# Side chains at a minibinder's interface with thrombopoietin

The target is thrombopoietin, with this sequence: MHAGAGYGFKQLLLLFLISSELPNIQTRSTDFVCNARVRRNMNNLKDLEVAMVGCSGSDQLPSTLQLPCVGILKASWDQKSLQQKHAEVKWGLQVLLDSVGRVRELAKLSCQSSLLERLKHRVKNNLHIVTDLDTMGEEEAAVSDPNPDCLGQRSNSLTQVLHVYDRLLRGKLEWLFLDLQNSCL

The starting design is a 64-residue minibinder: SLRQLRWFVVLFLNQIQEVIYGIEDLRASGRVGGREQRILRRLLRRAERLLRRFERRLERLWAQ

Predicted complex (target, then binder):
Amino acid sequence: MHAGAGYGFKQLLLLFLISSELPNIQTRSTDFVCNARVRRNMNNLKDLEVAMVGCSGSDQLPSTLQLPCVGILKASWDQKSLQQKHAEVKWGLQVLLDSVGRVRELAKLSCQSSLLERLKHRVKNNLHIVTDLDTMGEEEAAVSDPNPDCLGQRSNSLTQVLHVYDRLLRGKLEWLFLDLQNSCL
Amino acid sequence: SLRQLRWFVVLFLNQIQEVIYGIEDLRASGRVGGREQRILRRLLRRAERLLRRFERRLERLWAQ
């Protein structure tokens, strides 16, 4: 039985296969580019929004975060190359991952820590997907902002962090996938 | 292909994460007694160990 380093994955896959809580993953295509339902299901913010209501008295975070630029007009976005669009999405996800991770380590309130951990995992999952889209030979880590003319906000508001994340998902991220989806059968 | 496997793994991770958060939300609700808290804590620890092992394995695959 040689599947490379697959024995750890086999144990996890067996848990997946046995669990009745995961049937939709077993029956769905995993093509994030061509299957918009898969993207929408993974990036649905409903549970985060519900959890945010449960943390409403604790909006102020213990430190400020640097947030990515999400306030771009579609017309301006459409003028960018696919390579530039990909770089900006990857950068925005990386900025969120780093900022949320740092502030989560400082959060003392359990509802804040829980929300930030949930957000961190979602951002990391999207970053993995976007990194795999790197078919143009862009393998180096982003050292500087690919669009420095658009400055992201700094914020200590949990509500604003979730709002910016939502705008990144519904804007640059989805627009990138729609451009790529045009090549699907 | 390796990309399809990695994307499948990301979806699996996402689902495990959502189960963990559901358990955490239930434990924090204030409506769970002491025996139920011990059971949920045990399940949470098992799920968290599985998640951490899987995350480390995925990171090694991405490094290849």

All structures and outcomes here are computed predictions, and none reflects a measured affinity.

## The binder surface facing target residues 118 to 129

What does V10T do in the binder's first helix? It ranks far lower than the starting design. Binder Val10 rests against target Asn125 and Ile129, whereas the threonine variant cannot be placed reliably on the target. Threonine has nearly the same shape but trades a methyl group for a hydroxyl, so the likely cost is burying a polar group beside Ile129.

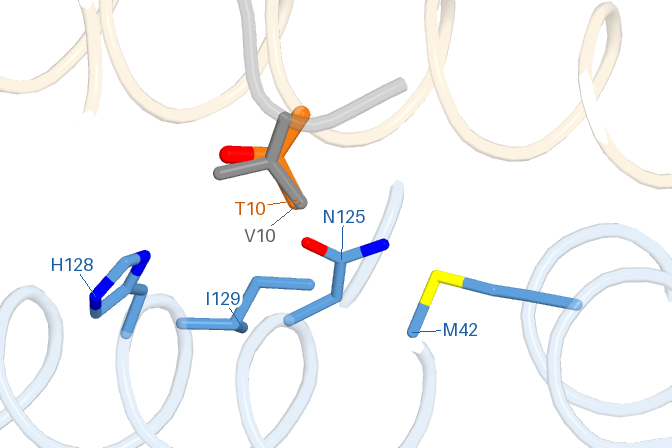
V10T is shown with the old side chain in gray, the new one in orange, and target Met42, Asn125, His128 and Ile129 in blue. Each close-up shows one of several predicted models, with close polar atoms joined by dashes; a bond that most other predictions lack is treated as absent in the text.

How does E55N fare in the second helix? Predicted binding is much weaker. Binder Glu55 only grazes target His121, yet with the shorter, neutral asparagine no dependable model of the complex emerges. So slight a contact does not explain so large a loss.

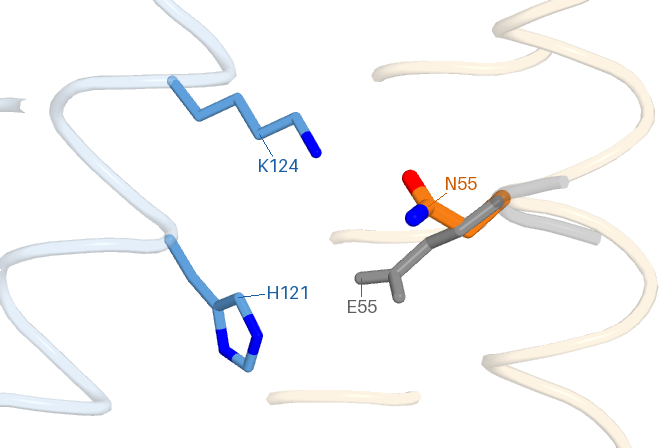
E55N is laid onto the earlier pose, beside target His121 and Lys124.

And what of serine at that position, E55S? It too ranks far below the starting design. The glancing contact with target His121 again gives way to an uncertain binding position. Both replacements remove a negative charge and favor a helix less than glutamate does, so Glu55 may help stabilize the binder's own arginine-rich helix.

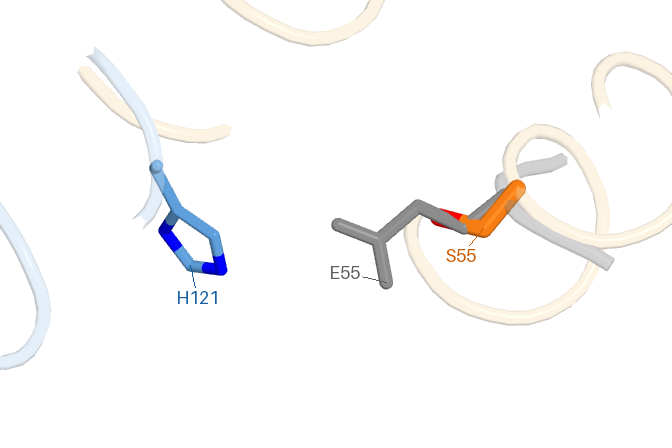
E55S is overlaid on the earlier pose, near target His121.

What follows from Y21A, back in the first helix? The substitution is predicted to weaken binding greatly. Binder Tyr21 lies against target Arg118 and forms a hydrogen bond with target His121. Alanine has neither ring nor hydroxyl, which probably explains why the variant finds no convincing fit. The starting design remains the incumbent.

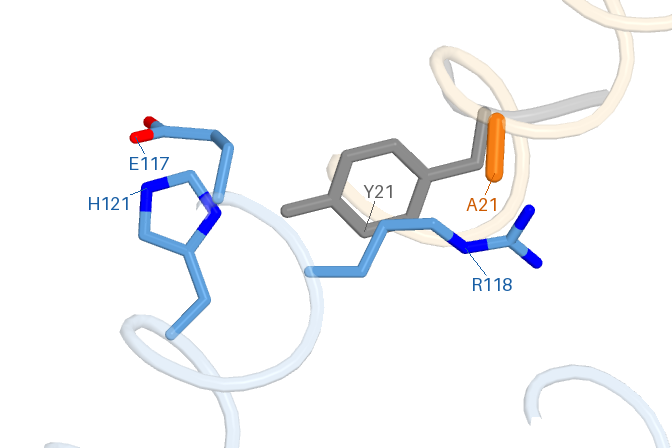
Y21A is laid onto the earlier pose, with target Glu117, Arg118 and His121.

## The binder's opening turns and the region between its helices

Where does L5Q, near the start of the first helix, leave the design? It ranks higher and becomes the incumbent. Neither leucine nor glutamine at this binder position keeps a steady contact with the target, although the binder shifts in the model. A polar side chain may suit an exposed site better, but direct contacts do not account for the gain.

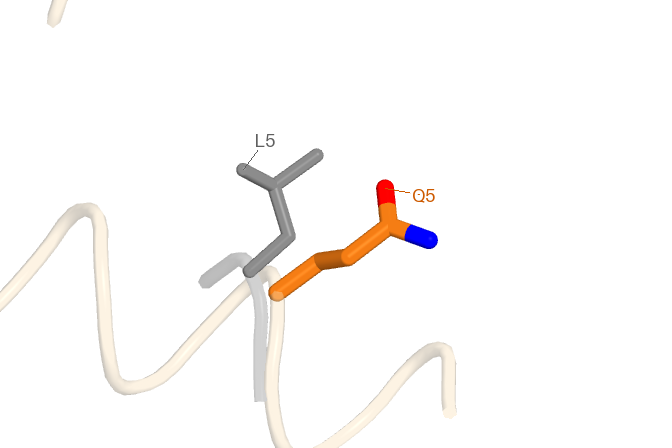
L5Q is shown with no target residue close enough to draw.

What happens when one step combines L26G and E36L? The pair is predicted to bind far worse than the incumbent. Binder Leu26, late in the first helix, has no lasting target contact at this stage, and binder Glu36, early in the second, just brushes target Tyr7. With both replaced, the binder's placement becomes unreliable. Glycine could loosen the helix, or the new leucine could sit poorly in water, but the step cannot separate their effects.

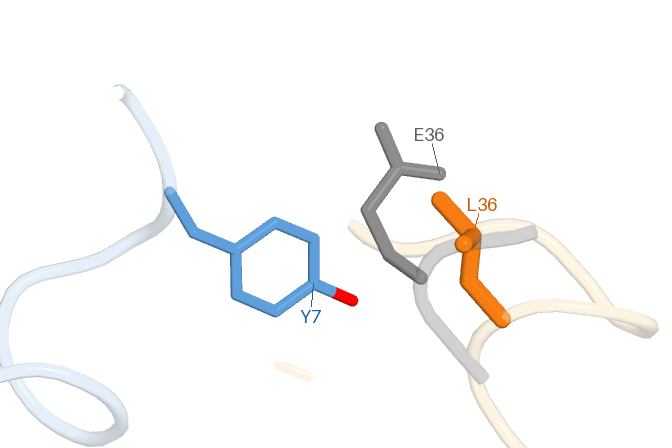
E36L is overlaid on the earlier pose, next to target Tyr7.

How does the first helix respond to R6N? Predicted binding weakens sharply. Binder Arg6 forms a salt bridge with target Asp132, and the asparagine variant yields no trustworthy arrangement of the two chains. A long, positive side chain seems to matter opposite this aspartate, and asparagine supplies neither the reach nor the charge.

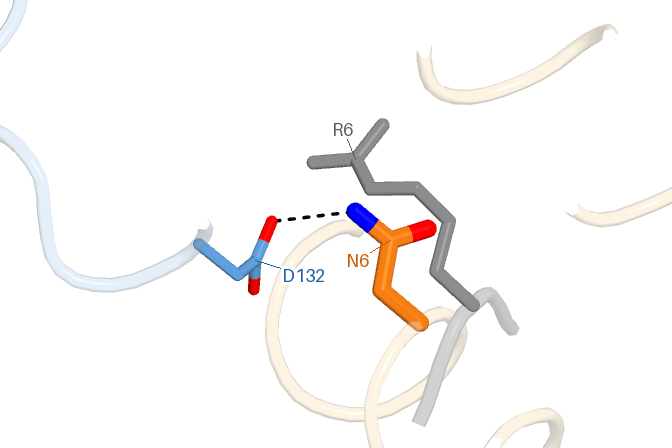
R6N is shown with target Asp132.

What about exchanging one aromatic residue for another next door, with W7F? The variant ranks far lower. Binder Trp7 nestles among target Asp31, Phe32, Ile129, Asp132 and Leu133, and forms a hydrogen bond with Asp132. Phenylalanine, in a shifted pose, touches only Ile129 and Asp132 and makes no such bond. The larger indole ring apparently spans the gap between a target loop and a target helix while also offering a hydrogen-bond donor.

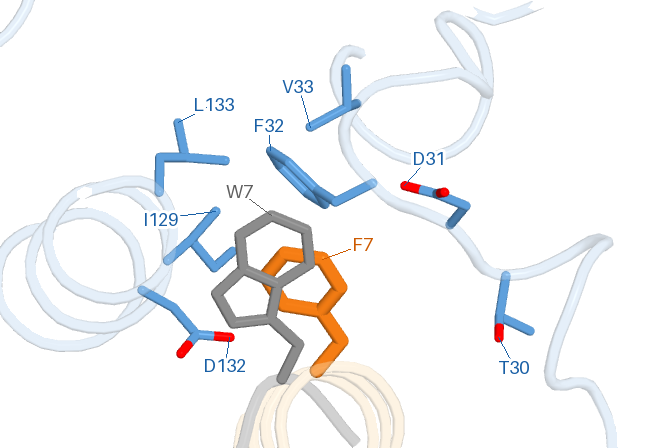
W7F is shown among target residues including Asp31, Phe32, Ile129, Asp132 and Leu133.

## The surface around target Phe32 and Met42

Does N14M, midway along the first helix, move the ranking? Predicted binding is essentially unchanged, so the incumbent keeps Asn14. That asparagine touches target Met42 and forms a hydrogen bond with target Asn125, while methionine lies against both without the bond. The pose also shifts, and binder Glu24 gains a salt bridge with target Arg118. These gains and losses may roughly cancel.

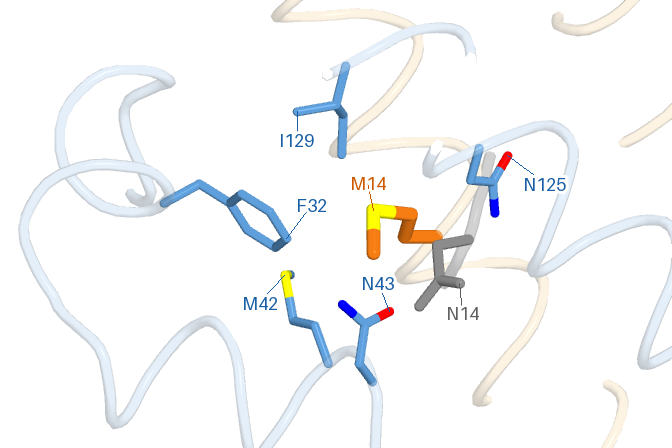
N14M is shown with target Phe32, Met42, Asn43, Asn125 and Ile129.

One turn earlier, what is the effect of L11Y? It is predicted to strengthen binding, and Tyr11 joins Gln5 in the incumbent. Binder Leu11 meets target Phe32 and Val38. Tyrosine keeps both, reaches target Thr30 and forms a hydrogen bond with target Asn41, suggesting that a ring with a polar tip suits this partly hydrophobic, partly polar patch. As the binder resettles, its Leu50 comes against target Ser19, and its Trp7 gives up the hydrogen bond to target Asp132.

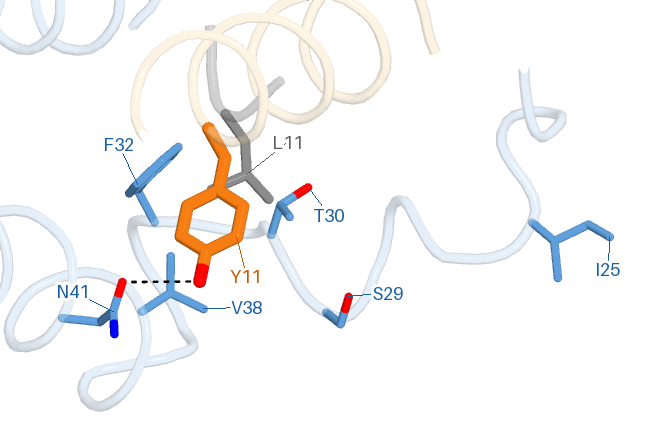
L11Y is shown with target residues including Thr30, Phe32, Val38 and Asn41.

How does Y11M compare at the same site? It ranks lower, and tyrosine stays. Methionine retains target Phe32 and Val38 but loses Thr30 and the hydrogen bond to Asn41. In the altered pose, binder Val19 picks up target Leu14, while binder Leu50 parts from target Ser19. With both leucine and methionine ranking below tyrosine, hydrophobic contact alone appears to leave part of this site unused.

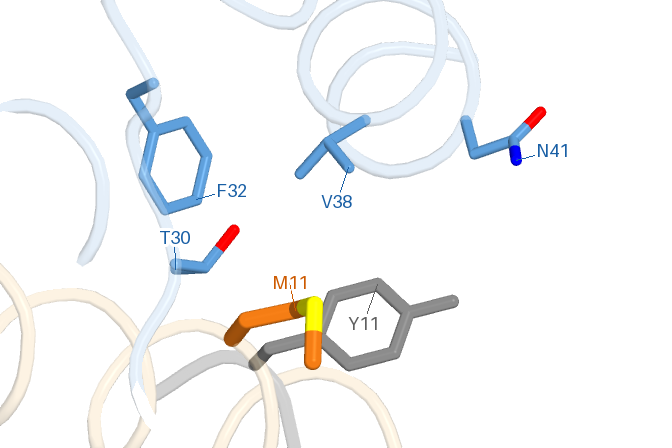
Y11M is shown beside target Thr30, Phe32, Val38 and Asn41.

What does an aliphatic side chain do at position 7, in W7L? This design is predicted to bind much worse. In the incumbent, binder Trp7 contacts target Asp31, Phe32, Val33, Ile129, Asp132 and Leu133, and its hydrogen bond now goes to the backbone of Ile129. With leucine, the model settles on no reliable complex. Taken together with W7F, this suggests that the site needs tryptophan's breadth, its donor group, or both.

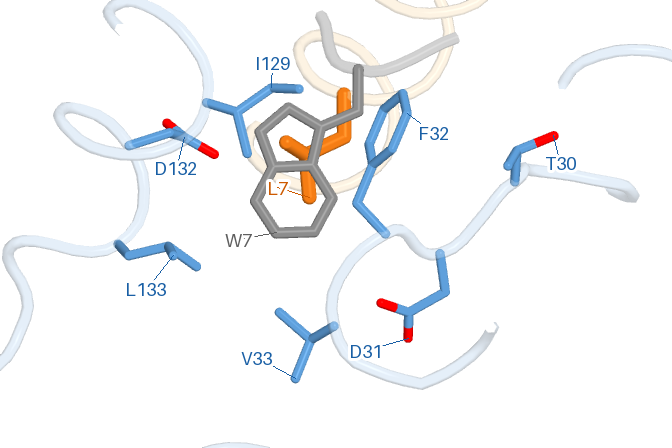
W7L is shown with target Thr30 through Val33, Ile129, Asp132 and Leu133.

## The central turns of the first helix and the adjoining second helix

What comes of changing both helices at once, with L13I and F54Y? Predicted binding is stronger, and both substitutions pass into the incumbent. Binder Leu13 has no steady target partner, whereas isoleucine lightly touches target Asn125. In the second helix, binder Phe54 leans on target Ile18, and tyrosine meets target Pro23 instead.

Elsewhere, binder Phe8 gains contact with target Pro23, binder Tyr11 with target Met42, and binder Leu26 with target Phe9, while binder Leu50 leaves target Ser19. The benefit may come from this broader fit, and neither substitution can be credited alone.

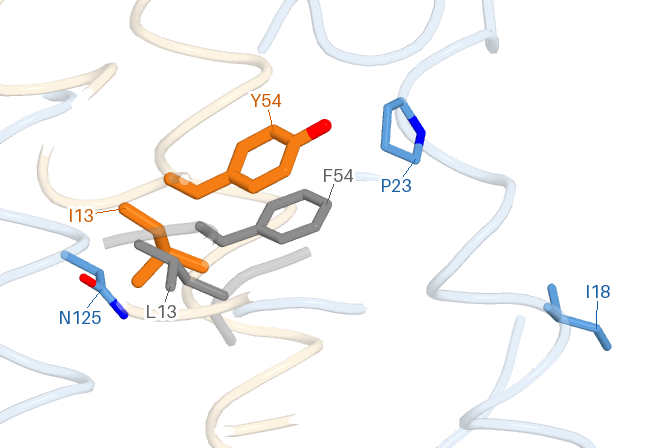
F54Y and L13I are shown with target Ile18, Pro23 and Asn125.

Where does Q17V, in the first helix, rank? It falls far below the incumbent. Binder Gln17 lies along target His121 and forms a hydrogen bond with target Asn125, but with valine the binding position is unresolved. A short, branched, nonpolar side chain cannot make that bond and probably lacks the reach for these polar neighbors.

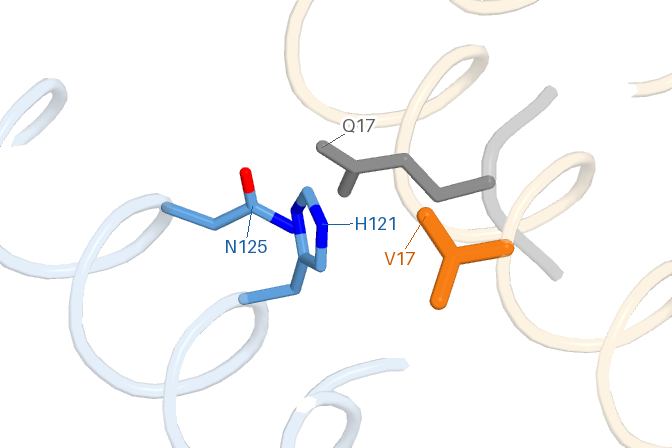
Q17V is shown with target His121 and Asn125.

And what happens one residue along, with E18Q? The variant is predicted to bind better and becomes the incumbent. Binder Glu18 forms salt bridges with target Arg118 and Arg122, but also sits near the negative charge of target Asp47. Neutral glutamine only skims Asp47 and Arg122. Meanwhile, binder Glu24 pairs with Arg118, and binder Phe8 gains contact with target Ile25. Relief from repulsion may outweigh the lost salt bridges, especially as Arg118 finds another partner.

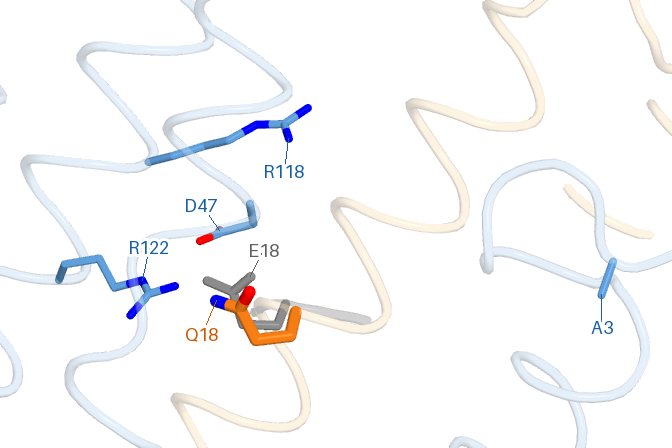
E18Q is shown with target Ala3, Asp47, Arg118 and Arg122.

## The interface as a whole

The best design overall carries L5Q, L11Y, L13I, E18Q and F54Y. It ranks far higher than the start, and its interface is predicted with confidence.

Its sequence is: SLRQQRWFVVYFINQIQQVIYGIEDLRASGRVGGREQRILRRLLRRAERLLRRYERRLERLWAQ

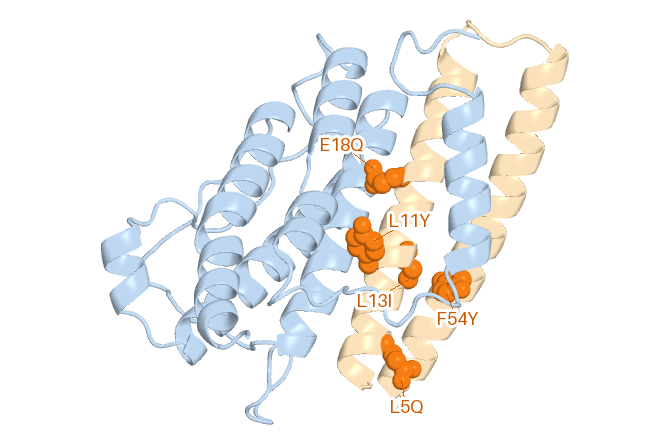
The whole complex shows the target in pale blue and the binder in pale orange, with side chains that differ from the start as orange spheres.

The predictions favor an interface built mainly on the binder's first helix. Tryptophan at position 7 bridges the target's Phe32 loop and Ile129 helix, nonpolar valine at 10 sits against Ile129, and tyrosine at 11 combines hydrophobic contact with a bond to target Asn41. Binder Gln17 and Tyr21 supply reach and hydrogen bonds toward target Asn125 and His121. In the final model, the second helix adds Ile39, Leu40, Leu43 and Ala47 against target Phe9, Leu13 and Phe16, and Leu58 and Trp62 beside target His128, though no step tests these binder positions.

For charge, the predictions favor arginine at binder position 6 opposite target Asp132, acidic residues at 24 and 25 opposite target Arg118, and a neutral amide at 18 near target Asp47. They also prefer binder Gln5 and Glu55, for reasons the contacts leave open, and Ile13 with Tyr54 as a pair. They disfavor shrinking the aromatic residues at 7, 11 and 21, adding a hydroxyl at 10, shortening the polar side chains at 6, 17 and 55, and combining Gly26 with Leu36.